# Shaping a nanobody against a Klebsiella ProQ/FINO family protein

The starting design is a 124-residue nanobody set against a ProQ/FINO family protein from Klebsiella, possibly a single domain of it. Nothing here is measured: the structures and every effect on binding are computed predictions.

Target: WPDFDKGKFRPMKVGIKEQVKAYIDAHPDCGMTFGQWVQAVRVVTGRIEYQRCVKEGEPRYGIHGEPAGVVSAREAEYARLRVARIKARLDAFRDAREKKQHDA

Starting nanobody: EVQLVESGGGLVQPGGSLRLSCAASGRIYYIYASGWYRQAPGKGRELVAGILSGGGRTGYADSVKGRFTISRDNAKNTLYLQMNSLRPEDTAVYYCAFEIEDDDDNPFETEEYWGQGTLVTVSS

Modelled complex:
């Protein structure tokens, strides 16, 4: 599942849930249930690295790596807001832990 | 639609304890992050404590470490803040906030929800 590659996130296509459900229904032995896929996507989309790649005009990709639309201005705005929230939380928690351990 | 209800605020003497609760109700498919914030009069809102879903990590502002404990009951979608050894400078309106997936059809979109706030006053 290329979208779960830790080294290279890319914007997922609109409608990817339907694409994946159809794929899993057609390949019951693929080793992935739809519920497992949903949980994995939540982990991926919750990472700041994923949200940072979701910029206006960037290609979106289906599960086979095929281009499937582009990131709209509205979608990019949602991603920017989410990046800001994630970054603020990570910085606050990282700074507090670092000060606790290494404030010298 | 998701609703957050805070409770547990009040007036307490210095050195006292309070436990804040924040119950989330409604259509909740996944909680990405949750936390407590506070705003003292004439000041900006600051993060007090938070829980990140992706690793179970918790974090605290330096001013409350060792005194406050954040926890979450995932079965009840309820966030707690145990506040011990309270000081006058802890006086503020405390807000809970959740970043939630509230639409099953689109796992890429989340909404941030805030409670109305609960007042904590620490005074003699």

Numbering runs sequentially along each chain, without an antibody scheme. The nanobody lies across an arginine-rich, largely helical surface. In CDR3, Glu99 forms salt bridges with the target's Arg82, Arg85 and Arg89, Glu101 with Arg42, and Glu112 with Arg85, while Pro107 rests on target Lys17 and Phe108 on Met12 and Ile16. Tyrosines of CDR1 gather around target Arg42, and the binder's Leu47 and Leu52 cover target Phe93.

Each design is built from and compared with the incumbent, the best so far.

## 1. D105Y

Q: What does D105Y, an aromatic ring for an acid in CDR3, do?

A: The modelled interface is essentially unchanged. Asp105 only grazes target Lys17, and tyrosine does the same, so the ring finds little to do. Binder Lys65 loses touch with target Ala96. The starting design remains the incumbent.

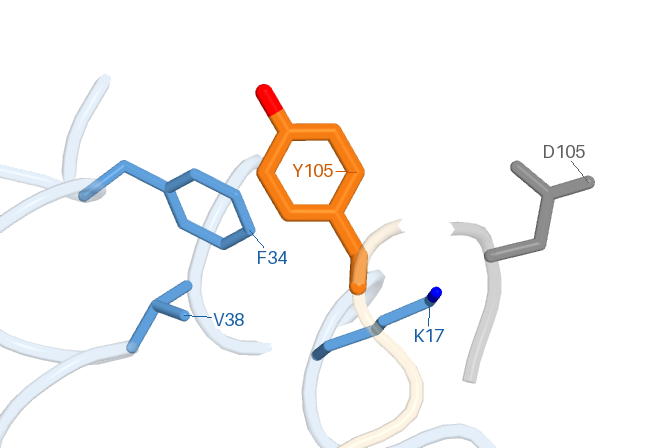
D105Y near target Lys17, Phe34 and Val38, with the old binder laid onto the new pose; in close-ups the old side chain is gray, the new one orange and target residues blue. The close-ups each come from a single predicted structure, whose polar contacts are dashed; the description keeps to bonds found in a majority of the models.

## 2. G50R+F108W

Q: How does the nanobody fare with the larger side chains of G50R+F108W?

A: The modelled interface deteriorates, and the pair is dropped. Gly50 in CDR2 lies at the edge of target Phe93, and Phe108 in CDR3 sits against Met12 and Ile16. The variant has no reliable pose. Crowding at either site is plausible, but the substitutions cannot be judged separately.

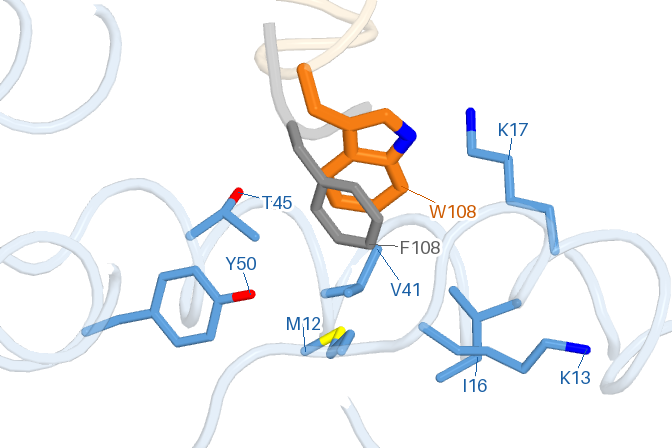
F108W with target Met12, Ile16, Val41 and Thr45.

## 3. G50D

Q: And G50D, which puts an acid at that glycine?

A: Here the modelled interface deteriorates sharply, with no dependable pose, so Gly50 stays. Since it only brushes target Phe93, lost contact hardly explains the result. The site may lack room for a side chain, or a charge may be costly to bury beside that ring.

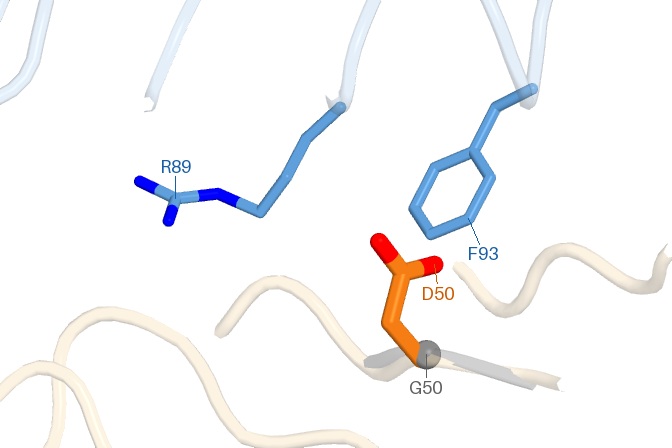
G50D beside target Arg89 and Phe93, with the variant laid onto the earlier design's pose.

## 4. N106Y

Q: What follows from N106Y in CDR3?

A: The modelled interface improves, making this the incumbent. Asn106 merely skims target Lys17, whereas Tyr106 settles against Val14, probably because a broad ring covers a nonpolar loop residue better than a small amide. Binder Glu101 also fits closer to target Arg42 and Asp62 meets Lys99, although binder Arg57 now approaches the like-charged Arg97.

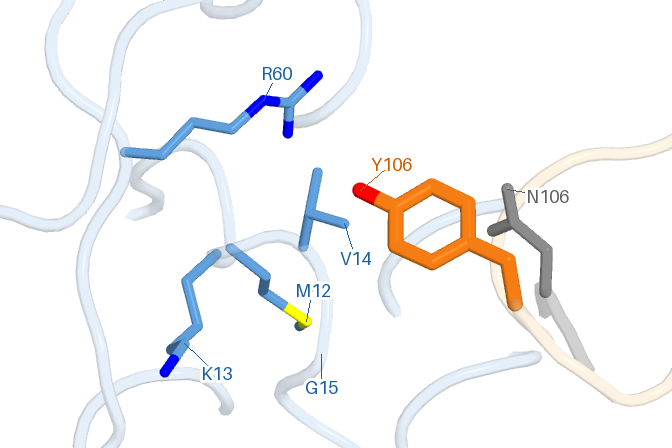
N106Y at the target loop from Met12 to Gly15, with Arg60.

## 5. R57F+G59L+E112Q

Q: Where does R57F+G59L+E112Q, which removes two charges and a glycine, lead?

A: To a severe deterioration of the modelled interface, and all three are discarded. In the incumbent, CDR2 holds Arg57 near target Arg97 and Gly59 just within reach of Phe93, while Glu112 in CDR3 leans on Arg85. The variant cannot be placed with confidence, and no single substitution can be blamed.

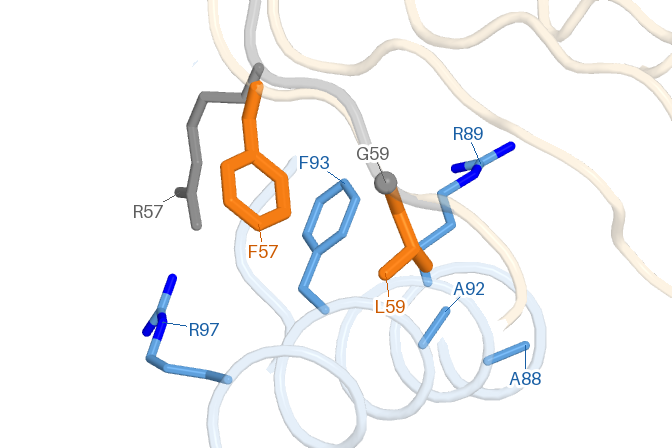
R57F+G59L near target Arg89, Ala92, Phe93 and Arg97, with the variant laid onto the earlier design's pose.

## 6. E109Y

Q: What is the effect of E109Y in CDR3?

A: The modelled interface deteriorates, and the incumbent stands. Glu109 forms a salt bridge with target Arg74 and lies against Tyr78; tyrosine keeps only the latter. Binder Leu47 gains target Ala92, but Asp62 parts from target Lys99. The ring seems to offer too little in exchange for the bridge.

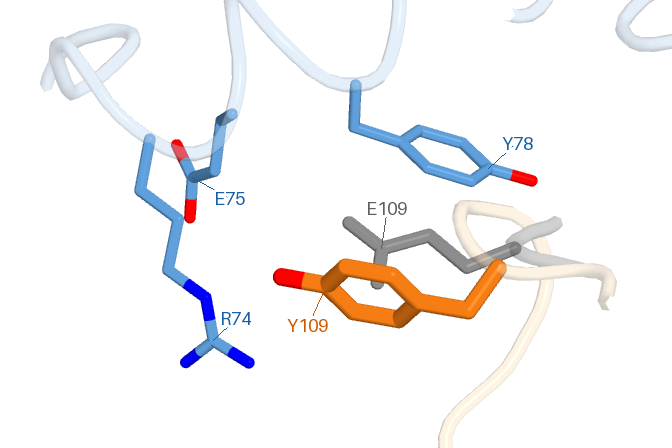
E109Y with target Arg74, Glu75 and Tyr78.

## 7. F108L

Q: How does F108L, a smaller hydrophobe in CDR3, compare?

A: With leucine the modelled interface deteriorates, so Phe108 is kept. The ring now rests on target Val41 and Thr45, and its backbone hydrogen-bonds to Arg82. Leucine retains the hydrogen bond but loses the side-chain contacts, suggesting that it is too small to fill the site.

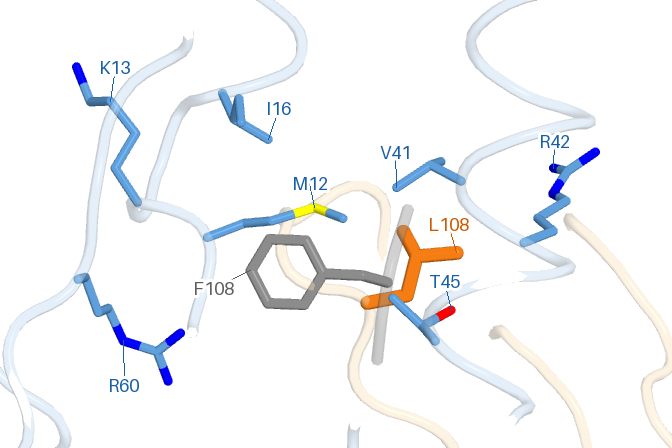
F108L among target Met12, Ile16, Val41, Arg42 and Thr45.

## 8. P107N+F108M

Q: What happens when CDR3 receives P107N+F108M?

A: The modelled interface deteriorates greatly, and neither substitution is retained. Pro107 lies against target Lys17, and Phe108 against Val41 and Thr45; the variant yields no trustworthy pose. Replacing two rigid residues with flexible ones may loosen the loop, though their shares are unknown.

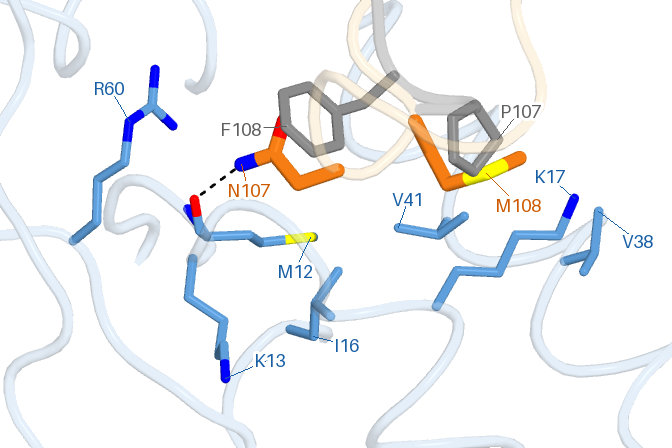
P107N+F108M with target Met12, Ile16, Lys17 and Val41.

## 9. Y30E+D104E+Y106S

Q: What comes of Y30E+D104E+Y106S, spanning CDR1 and CDR3?

A: A steep deterioration of the modelled interface rules it out. Tyr30 covers target Arg42, Tyr106 covers Val14, and Asp104 hardly reaches Lys17. Removing both rings is a plausible cause, but with the pose uncertain, the contacts cannot confirm it.

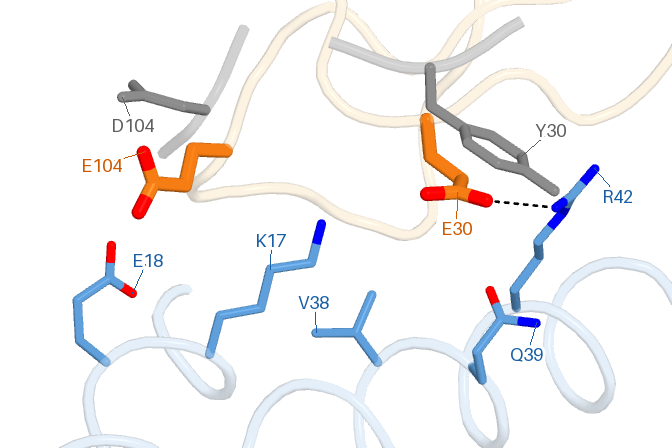
Y30E+D104E near target Lys17, Val38, Gln39 and Arg42.

## 10. Y106N+E109Y

Q: Does moving the tyrosine along CDR3, with Y106N+E109Y, matter?

A: It does: the modelled interface deteriorates, and the incumbent holds. Asn106 gives up target Val14 and finds no stable partner, while Tyr109 keeps Tyr78 but lacks the bridge to Arg74. This agrees with the separate comparisons at both positions.

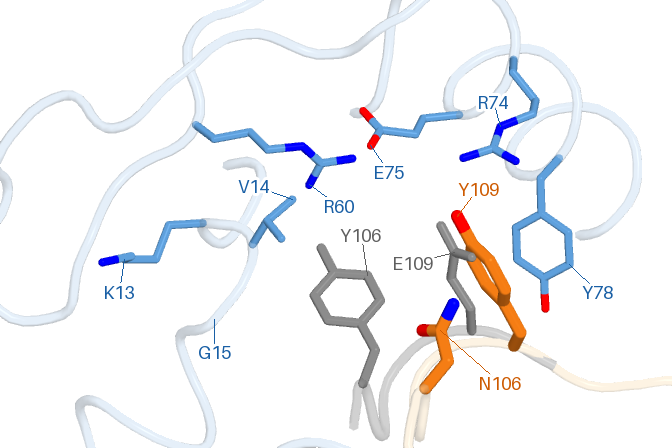
Y106N+E109Y with target Val14, Arg74, Glu75 and Tyr78.

## 11. S34M+D105Y+E109G

Q: How does S34M+D105Y+E109G turn out?

A: The modelled interface stays about level, and nothing is carried forward. Position 34 in CDR1 makes no lasting target contact as either residue. Tyr105 brushes target Val14 and Glu75, where aspartate had no steady partner, and Gly109 abandons Arg74 and Tyr78. The pose shifts, bringing binder Asp103 into a salt bridge with target Lys17, Tyr106 onto Tyr78 and Pro107 onto Val14. These gains may offset the losses, so the Arg74 bridge appears dispensable in some settings.

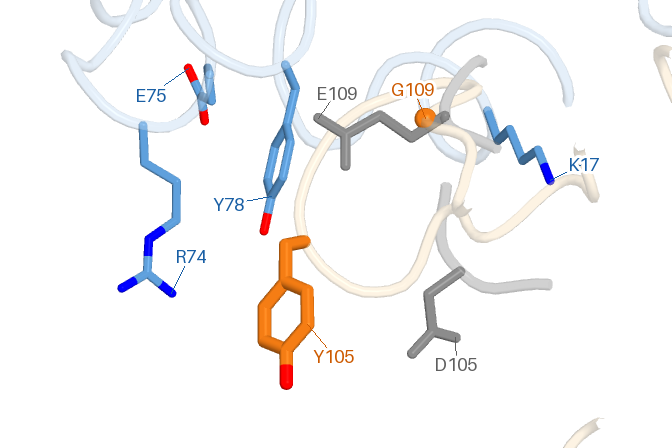
D105Y+E109G with target Lys17, Arg74, Glu75 and Tyr78.

## 12. G54I+R57W

Q: What do the two hydrophobic CDR2 residues of G54I+R57W do?

A: The modelled interface improves, and this design becomes the incumbent. Gly54 has no steady partner, but Ile54 reaches target Val43. Trp57 replaces an arginine uncomfortably near target Arg97 and lies on Phe93, which binder Leu47 also engages as Leu52 leaves it. Added nonpolar contact and relief of repulsion could both help; neither substitution is tested alone.

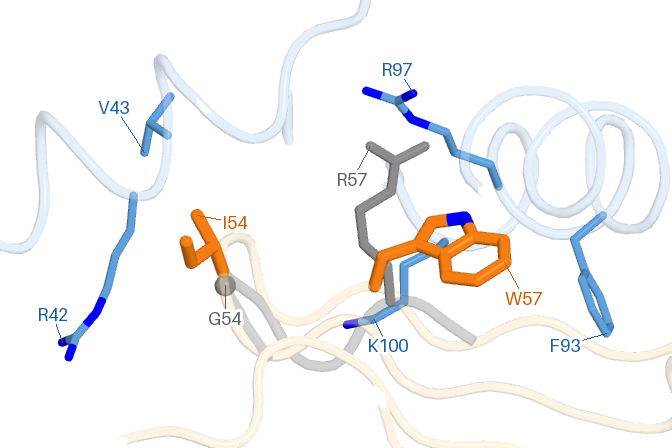
G54I+R57W with target Arg42, Val43, Phe93 and Arg97.

## 13. Y32F

Q: What does Y32F, the removal of a hydroxyl in CDR1, change?

A: The modelled interface deteriorates, so the substitution is rejected. Tyr32 lightly touches target Arg42, Gly46, Arg82 and Arg89, whereas phenylalanine sits against Gly46. The contacts give no clear explanation, though a polar group may suit these charged surroundings better than a bare ring.

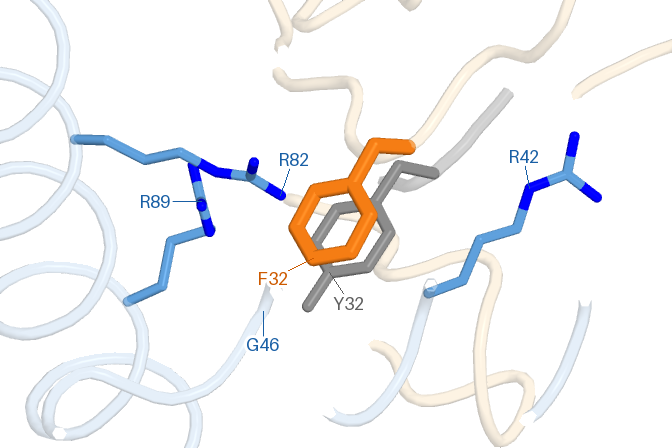
Y32F among target Arg42, Gly46, Arg82 and Arg89.

## 14. Y30E

Q: What about Y30E alone, which offers an acid to target Arg42?

A: The modelled interface deteriorates drastically and no credible pose emerges, so Tyr30 stays. Its ring lies against that arginine, and an opposite charge evidently does not replace it. Arg42 already pairs with binder Glu101 and may need a flat surface more than another acid.

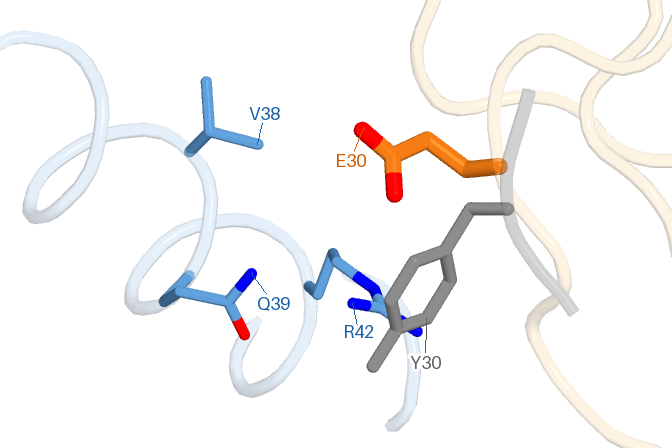
Y30E with target Val38, Gln39 and Arg42.

## 15. E101M

Q: How does the design respond to E101M in CDR3?

A: Its modelled interface deteriorates markedly, and Glu101 is retained. Methionine still touches target Arg42 but cannot form glutamate's salt bridge. The pose shifts and binder Glu99 loses its bridge to target Arg85, despite new CDR1 contacts with target Thr45 and Arg89. The charge at 101 probably helps hold the loop in register.

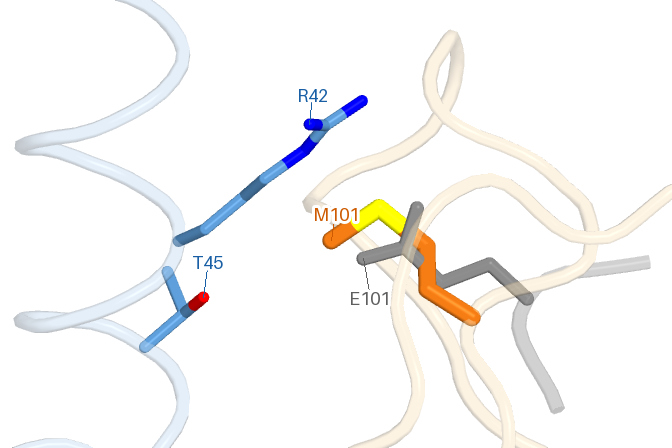
E101M with target Arg42 and Thr45.

## 16. E109P

Q: What does a proline in CDR3, E109P, bring?

A: A deterioration of the modelled interface, leaving the incumbent in place. Proline keeps neither the bridge to target Arg74 nor the contact with Tyr78. The pose moves, and binder Trp57 comes off target Phe93. A constrained backbone may add to the cost of the lost contacts.

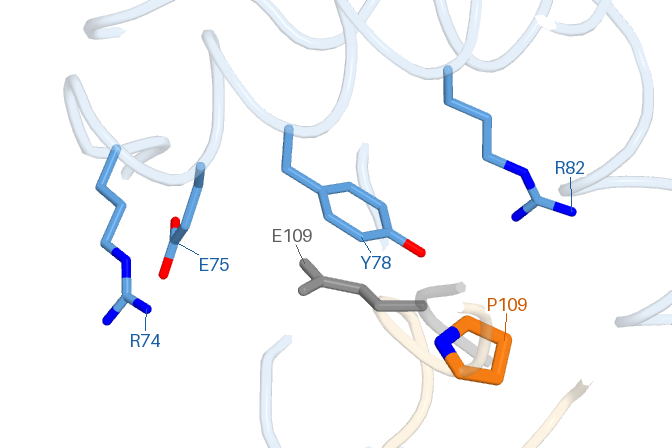
E109P with target Arg74, Glu75, Tyr78 and Arg82.

## 17. F108L

Q: How does F108L behave on the present incumbent?

A: Again the modelled interface deteriorates, and phenylalanine stays. Phe108 now nestles against target Trp37, Val38, Val41 and Arg42, while leucine only skims Val41, Thr45, Tyr78 and Arg82. The same result on two backgrounds supports the inference that this site favors the larger, flat ring.

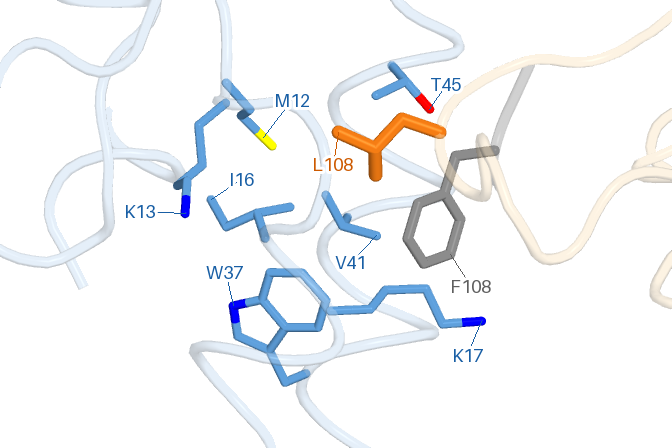
F108L among target Ile16, Lys17, Trp37, Val41 and Thr45.

## 18. Y32N+D105Y+E109M

Q: What results from Y32N+D105Y+E109M, in CDR1 and CDR3?

A: The modelled interface improves, and all three are carried forward. Asn32 remains polar and in light contact with target Arg82 and Arg89. Tyr105 rests on target Val14, which aspartate did not engage, and binder Tyr106 joins it there. Met109 gives up the Arg74 bridge but lies along Glu75 and Tyr78, where a flexible, uncharged chain may fit well. The credit belongs to the combination, especially as D105Y alone made no difference earlier.

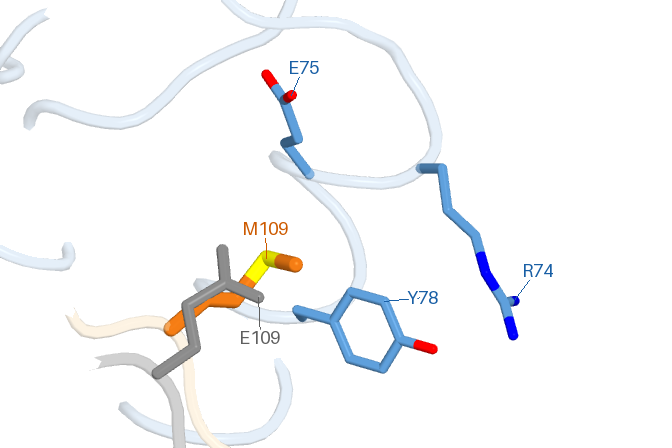
E109M with target Arg74, Glu75 and Tyr78.

## What the target wants

The best design overall carries Y32N+G54I+R57W+D105Y+N106Y+E109M. Its modelled interface improves greatly on the start, although the prediction is only moderately confident.

Final nanobody: EVQLVESGGGLVQPGGSLRLSCAASGRIYYINASGWYRQAPGKGRELVAGILSIGGWTGYADSVKGRFTISRDNAKNTLYLQMNSLRPEDTAVYYCAFEIEDDDYYPFMTEEYWGQGTLVTVSS

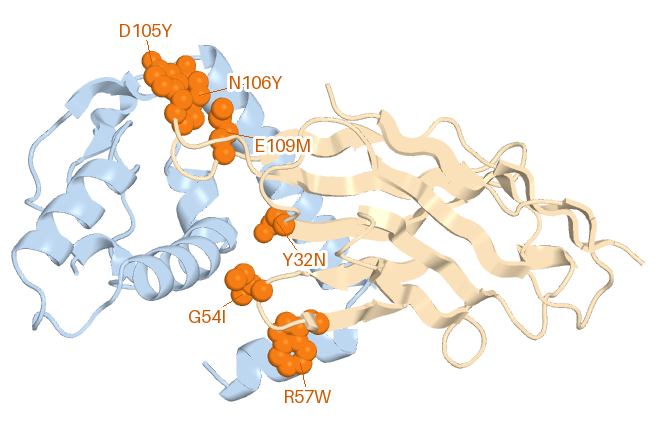
The final complex, target pale blue and binder pale orange, with side chains that differ from the start as orange spheres.

The predictions favor acids placed precisely against the target's arginines: Glu101 at Arg42, and Glu99 at Arg82, Arg85 and Arg89, though Glu99 is never varied. They also favor aromatic rings, with Tyr30 on target Arg42, Tyr106 on Val14, and Phe108 against Trp37, Val41 and Thr45.

Around this core, the favored combinations add nonpolar contact. Tyr105 and Pro107 meet target Val14, Met109 lies on Tyr78, Ile54 ends up against Arg42 and Trp57 against Ala96, while Leu47 and Leu52 cover Arg89 and Phe93. Position 32 appears to prefer a polar group.

The predictions argue against a charge at binder position 50, an acid at 30, leucine at 108, loss of the acid at 101, and tyrosine or proline at 109. Basic as this surface is, they favor specific salt bridges surrounded by well-fitting rings and hydrophobes over simply adding negative charge.